Designing a minibinder against a DUF4911 domain-containing protein

A phenylalanine on a target helix, with two tyrosines and several glutamates nearby, marks the binding site on this DUF4911 domain-containing protein from Geobacteraceae. The binder is a helical miniprotein of 90 residues. Every structure and every effect on binding described here comes from computation, not experiment.

Target sequence: MKARFFKVERSQHAYLTFITESYEGLCTVSTVDNKNGIIRVIAPKGREDELEGLIHALQEEIGMEEIIDYE

Starting binder: PSEKEKSESKAEFKNAVKQLLKELKKLEKAINAGDEKAIEEITKKALKYFRLIVRAYQAIKKQGSLDKETERIMKRARKAARDVHILLAQ

The predicted pose of the binder on its target:
């Protein structure tokens, strides 16, 4: 599994958790830096296209900025 | 997947979205009334309907039936879920 990191406004974190949990088994979202609004997304192999579709929608709707090389 | 299965998946999807939107309106009223028990119950229903929406959406995608109408309705469903969270944060 490959971890992806995003900066997301803290006010959107509860919604983000709710929305991603509704996609059963698609990914796990956790906060890794609450002060700076950094969240981590981990997904199982085999559903990358579905995850990318959700990520794209969320980037448009709540402004998720991907951080390439965070770790 | 048969044409009947494709039609059933889209009907289930649209119905679940309709139900979520109804729960959102009820939530607004419950919050305005300060009815904490109603707020809790409506929120549980809204979350349950959103899970059903996602399952139906995934079935439509697996069946190769995904289209622009389905995507627009899914966007409405996500907006409604976001509005639930905005209201609860008040």
């Amino acid at each position: 599994m490959k971890a992806r990191f995003f900066k997301v406004e803290r006010s959107q974190h509860a919604y983000l958790t709710f929305i991603t949990e509704s996609y059963e088994g698609l990914c796990t979202v956790s906060t890794v830096d609450n002060k700076n609004g950094i969240i981590r997304v981990i997904a199982p192999k085999g559903r990358e296209d579905e995850l990318e579709g959700l990520i794209h929608a969320l980037q448009e709707e709540i402004g998720m900025e991907e951080i390439i090389d965070y770790e | 997947p048969s044409e009947k299965e494709k039609s059933e998946s889209k009907a289930e999807f649209k119905n679940a979205v309709k139900q979520l939107l109804k729960e959102l309106k009820k939530l607004e009223k419950a919050i305005n009334a300060g009815d904490e028990k109603a707020i809790e119950e409506i929120t549980k229903k809204a979350l349950k309907y959103f899970r059903l929406i996602v399952r139906a959406y995934q079935a439509i995608k697996k069946q190769g039936s995904l289209d622009k109408e389905t995507e627009r309705i899914m966007k409405r469903a996500r907006k409604a879920a976001r509005d639930v969270h905005i209201l609860l944060a008040q």

At the start, binder L47, F50, R51 and V54 on helix 2 lie against target F18, I19, S22 and Y23. On helix 3, binder R78, A81, R82 and H85 meet target Y15, F18, I19 and E61. Each variant is made from the current lead, the best design so far, and compared with it.

1. Q: What is the predicted effect of Q58L on affinity for the target? A: Predicted affinity increases, and the variant becomes the current lead. Binder Q58, on helix 2, only grazes target Y23, R47 and E50, whereas leucine packs against Y23. A nonpolar side chain probably suits the face of that aromatic ring better than a polar amide does.

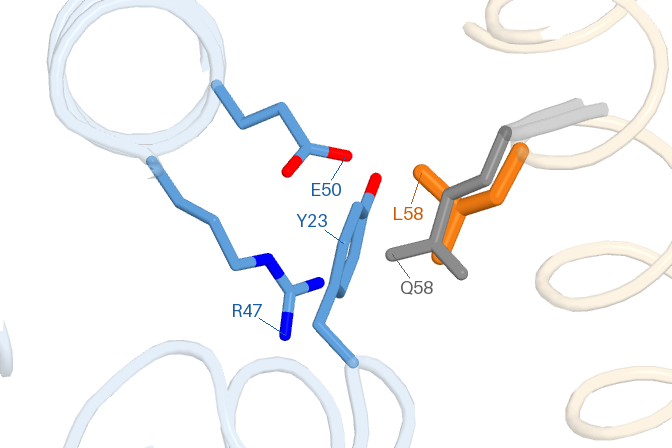
Q58L beside target Y23, R47 and E50, with the old side chain gray, the new one orange and target residues blue. Only one of the repeated predictions is pictured each time, with dashes for its possible hydrogen bonds; some don't hold up in repeat predictions, and the text doesn't count them.

2. Q: Do L47F and K62R together leave predicted binding unchanged? A: No, it goes up sharply, and both edits are carried forward. Binder position 47 rests on target F18 as either leucine or phenylalanine. Further along helix 2, K62 has no lasting contact, but arginine forms a salt bridge with target E50, despite approaching the positive target R47. The new bridge is a plausible source of the gain, though this pair alone cannot separate the edits.

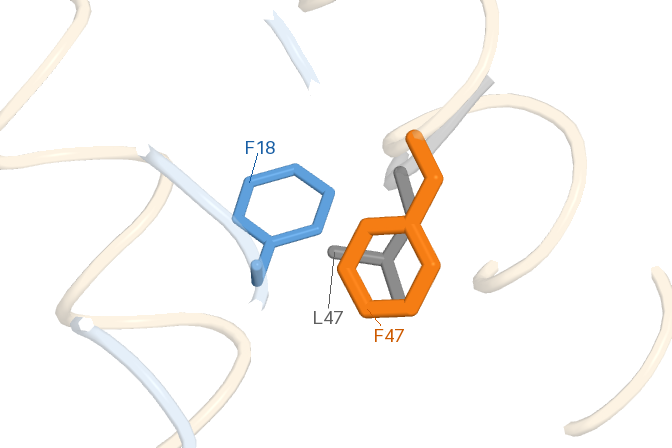
L47F with target F18.

3. Q: Would you expect R82V to help the binder engage the target? A: No, it should hinder engagement severely, so the current lead stays. Binder R82, on helix 3, lies against target Y15 and forms a salt bridge with target E61. With valine, no reliable bound arrangement emerges. Short and uncharged, valine presumably cannot replace either the arginine's reach along the ring or its charge.

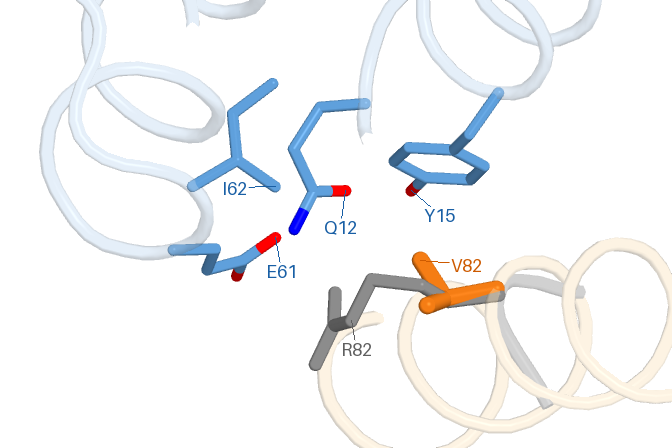
R82V laid onto the earlier design's pose, with target Q12, Y15, E61 and I62.

4. Q: Should I prioritize F50W with L58V when choosing which binders to make? A: No, predicted binding falls steeply, and neither edit is kept. In the current lead, binder F50 sits against target F18, I19 and S22, while binder L58 touches target Y23 and E50. The variant cannot be placed on the target with confidence. Tryptophan may crowd its site, or valine may be too short, but the two effects cannot be told apart.

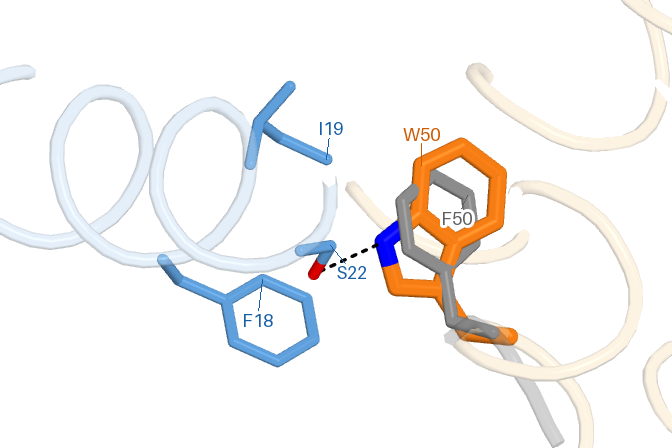
F50W with target F18, I19 and S22.

5. Q: Would H85A be a predicted gain or loss for binding? A: Neither, and the current lead keeps H85. This helix 3 histidine touches target A14, Y15 and F18, while alanine retains only Y15. Elsewhere, binder F47, R51 and A81 pick up contacts with target E21, E24 and F18 respectively, and binder K61 leaves target E50. The histidine ring seems dispensable, perhaps because small adjustments compensate.

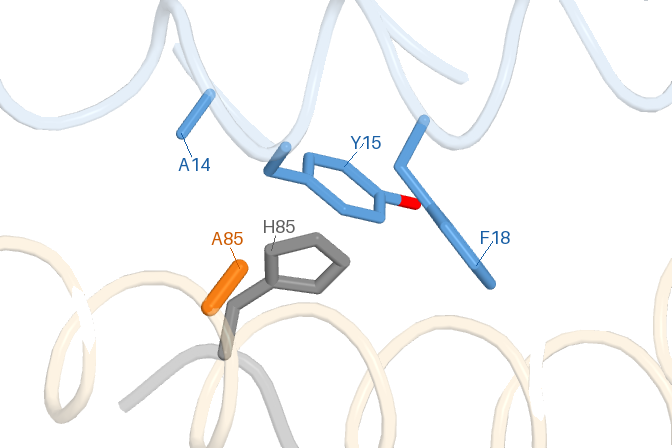
H85A with target A14, Y15 and F18.

6. Q: How does R82Q change predicted binding? A: It erodes it badly, and the edit is dropped. The packing of binder R82 on target Y15 and its bridge to target E61 give way to a complex with no dependable structure. Glutamine is longer and more polar than valine yet fails too, suggesting that this position needs arginine's charge, its full length, or both.

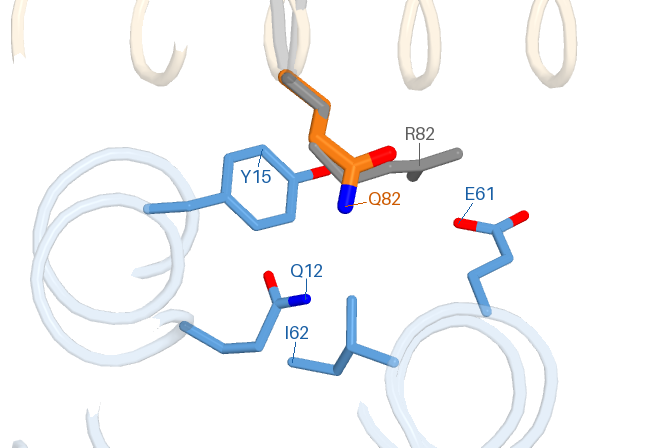
R82Q laid onto the earlier design's pose, with target Q12, Y15, E61 and I62.

7. Q: How does V54L affect computed affinity? A: It decreases greatly, so valine stays. Binder V54, on helix 2, nestles against target S22 and Y23, and the leucine variant has no trustworthy docked position. Both residues are nonpolar, so size or shape is the likely problem: one more carbon may hold the helix away from the target.

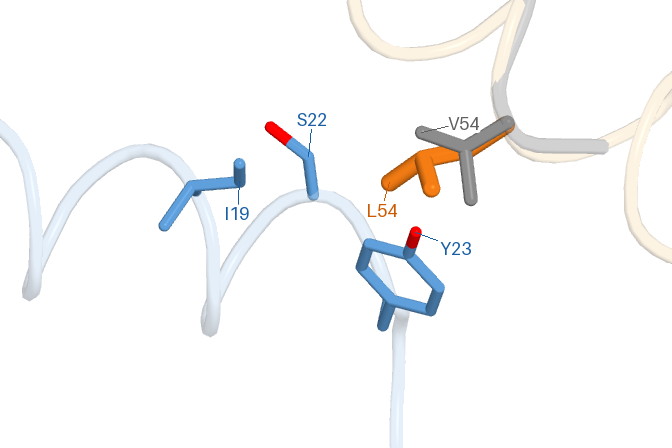
V54L laid onto the earlier design's pose, with target I19, S22 and Y23.

8. Q: Does R62V leave modelled binding unchanged? A: No, it goes down a long way, and arginine is retained. Valine makes no stable contact, so the salt bridge from binder R62 to target E50 disappears, as does the contact of binder K61 with that glutamate. The bridge appears to be worth much more than any relief from moving a positive charge away from target R47.

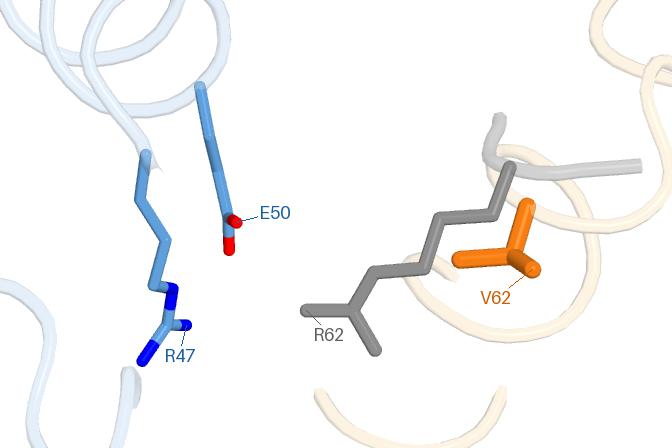
R62V with target R47 and E50.

9. Q: Would you expect R78L to help the binder engage the target? A: No, it should strongly hinder engagement, and the current lead stands. Binder R78, on helix 3, packs against target I19 and pairs with target E61. With leucine, the bound arrangement becomes uncertain. Leucine could in principle suit I19, but it offers the glutamate nothing, which may explain the loss.

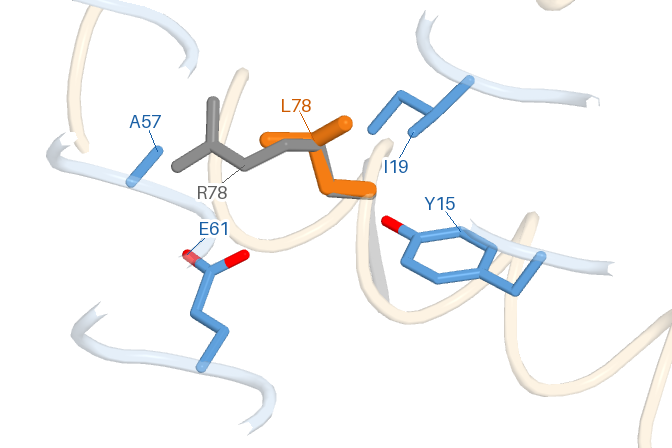
R78L laid onto the earlier design's pose, with target Y15, I19, A57 and E61.

10. Q: Should I prioritize a variant carrying F50Q and R51W? A: No, predicted binding drops heavily, and both edits are discarded. Binder F50 covers target F18, I19 and S22, and binder R51 leans on S22. The variant yields no convincing complex. Glutamine puts a polar group on a largely nonpolar patch, while tryptophan adds bulk and removes a charge near target E24. Either could be responsible.

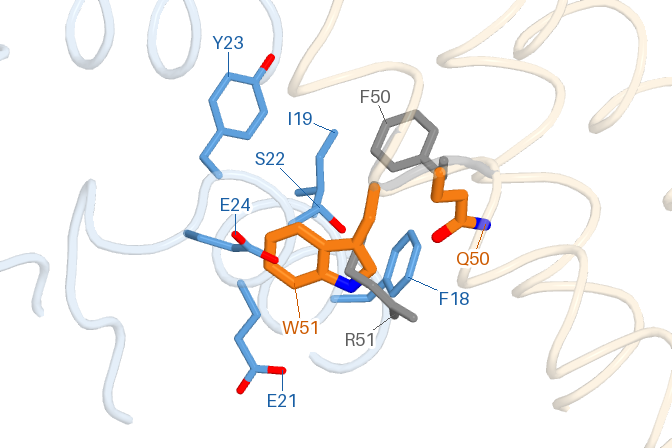
F50Q and R51W laid onto the earlier design's pose, with target F18, I19, E21, S22, Y23 and E24.

11. Q: Would L58E be a gain or a loss for predicted binding? A: A large loss, so leucine remains. Binder L58 packs on target Y23 and E50, whereas glutamate gives up that packing and brings a negative charge close to E50. Binder K61 and R62 also lose their contacts with E50. Repulsion probably disrupts this whole end of the interface.

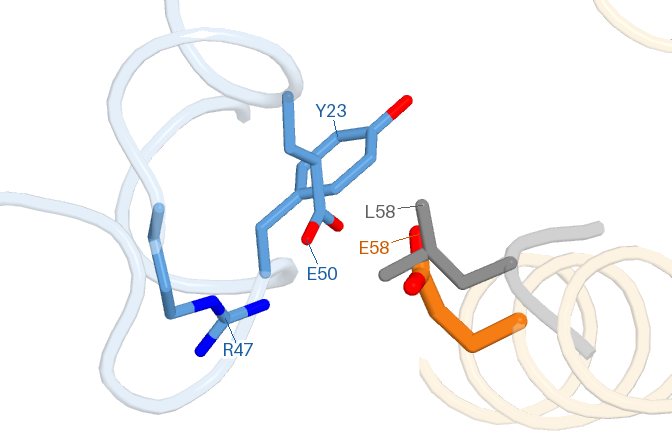
L58E with target Y23, R47 and E50.

12. Q: Briefly, how do R62K and R78H together change predicted binding? A: They weaken it, and neither is kept. Binder K62 fails to hold the bridge to target E50, and binder K61 loses that residue too. Binder H78 trades arginine's contact with target I19 and salt bridge to target E61 for packing and hydrogen bonds with target Y23 and E61. These new contacts apparently do not make up for two lost salt bridges, though each edit's share is unknown.

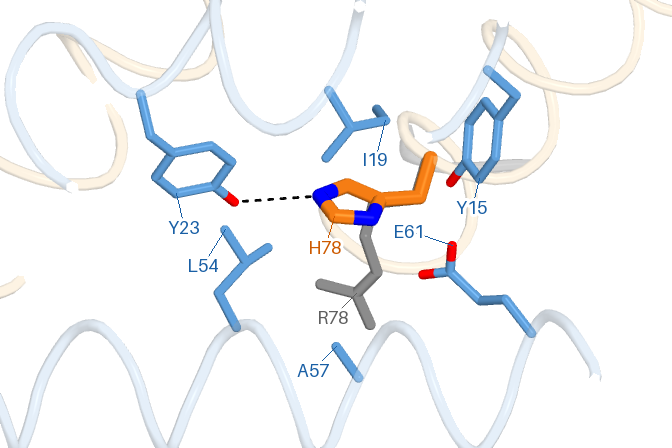
R78H with target Y15, I19, Y23, L54, A57 and E61.

13. Q: What does T43Y do to predicted affinity? A: It increases, and this variant becomes the current lead. Binder T43, on helix 2, has no persistent contact, but tyrosine reaches target F18. Binder F47 also gains target E21 and S22, and binder R51 gains target E24, while binder K61 and R78 lose their packing on target E50 and I19 respectively. The larger ring likely helps by covering more of F18.

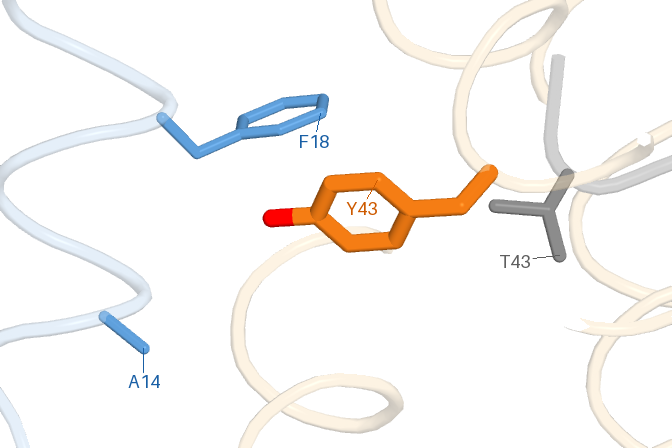
T43Y with target A14 and F18.

14. Q: Does F47L leave predicted binding unchanged? A: Yes, essentially, and the current lead keeps F47. Either binder residue packs against target F18, E21 and S22. Binder R51 exchanges its salt bridge to target E24 for a hydrogen bond to the backbone of target E21, and binder A46 and R78 gain contacts with target F18 and I19 respectively. This reversal suggests that K62R supplied most of the gain in variant 2, although binder Y43 was absent then.

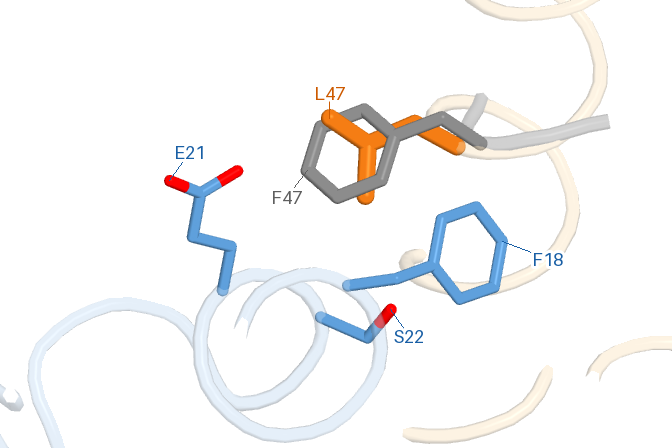
F47L with target F18, E21 and S22.

15. Q: Would you expect L58F with K61Q to help the binder engage the target? A: No, the pair should hinder engagement, and it is set aside. Binder F58 touches target Y23 and E50 as leucine does. Binder K61 brushes target D49 and E50, and glutamine brushes only E50. However, binder R62 loses its bridge to E50, and binder R78 shifts its packing from target E61 to I19. The lost bridge may explain the decline, whether caused by the bulkier ring or the missing lysine.

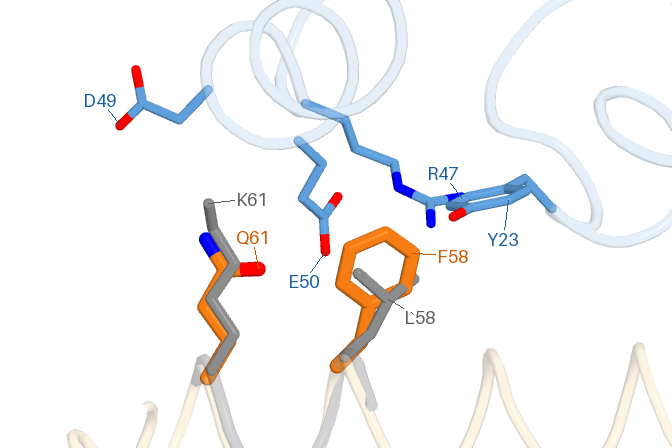
L58F and K61Q with target Y23, R47, D49 and E50.

16. Q: Should I prioritize M74R? A: No, predicted binding falls, and methionine stays. Binder M74, on helix 3, just skims target Y23, and arginine finds no steady partner. Binder R78 gains a hydrogen bond to target Y15 and packing on I19, but binder R62 again loses its bridge to target E50. That loss may account for the result, though the contacts do not show why it happens.

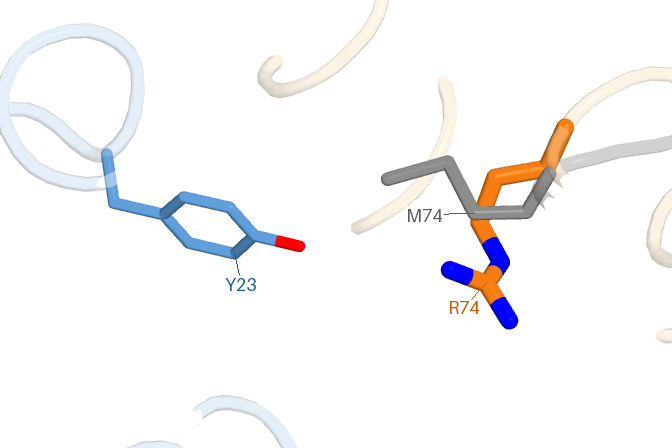
M74R with target Y23.

17. Q: Would R51H be a predicted gain or loss for binding? A: A loss, so arginine is kept. Binder R51 packs on target S22 and E24 and forms a salt bridge with E24. Histidine still touches E24 and hydrogen-bonds to it, but neither it nor binder F50 now contacts S22. A shorter, mostly neutral side chain seems a poorer partner for this glutamate.

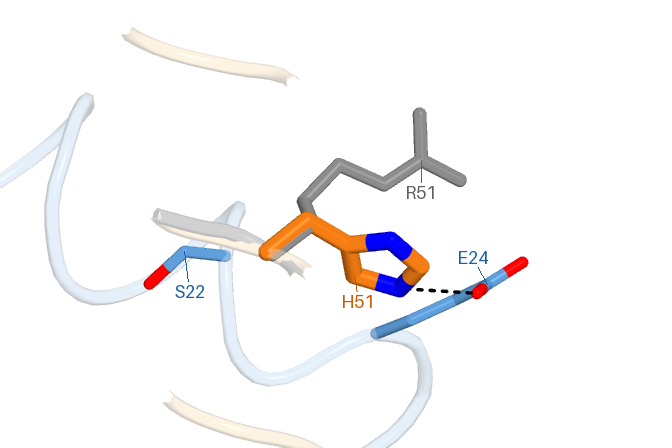
R51H with target S22 and E24.

The best design overall is variant 13, which carries T43Y, L47F, Q58L and K62R and is predicted to bind far better than the start, with a confidently modelled interface.

Final binder: PSEKEKSESKAEFKNAVKQLLKELKKLEKAINAGDEKAIEEIYKKAFKYFRLIVRAYLAIKRQGSLDKETERIMKRARKAARDVHILLAQ

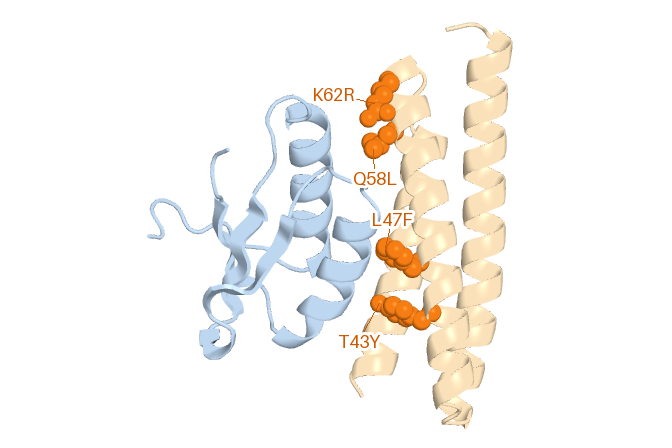
The final complex, with the target pale blue, the binder pale orange and side chains that differ from the start as orange spheres.

What does this target want from a binder? The predictions favor nonpolar cover over target F18, I19, S22 and Y23. That means tyrosine at binder position 43, phenylalanine or leucine at 47, compact valine at 54 and leucine at 58. Phenylalanine at 50 is the cautious choice, although its replacements appear only in paired edits. Binder position 85 tolerates alanine.

Around that patch, the predictions favor arginines facing glutamates: binder R51 for target E24, which binder R55 also bridges in the final model, binder R62 for target E50, and binder R78 for target E61. Binder R82 matters too, though in the final model it packs on target Y15 without its earlier salt bridge. The predictions argue against shortening or neutralizing the arginines at binder positions 51, 62, 78 and 82, putting leucine at 54, placing a negative charge at 58, or adding arginine at 74.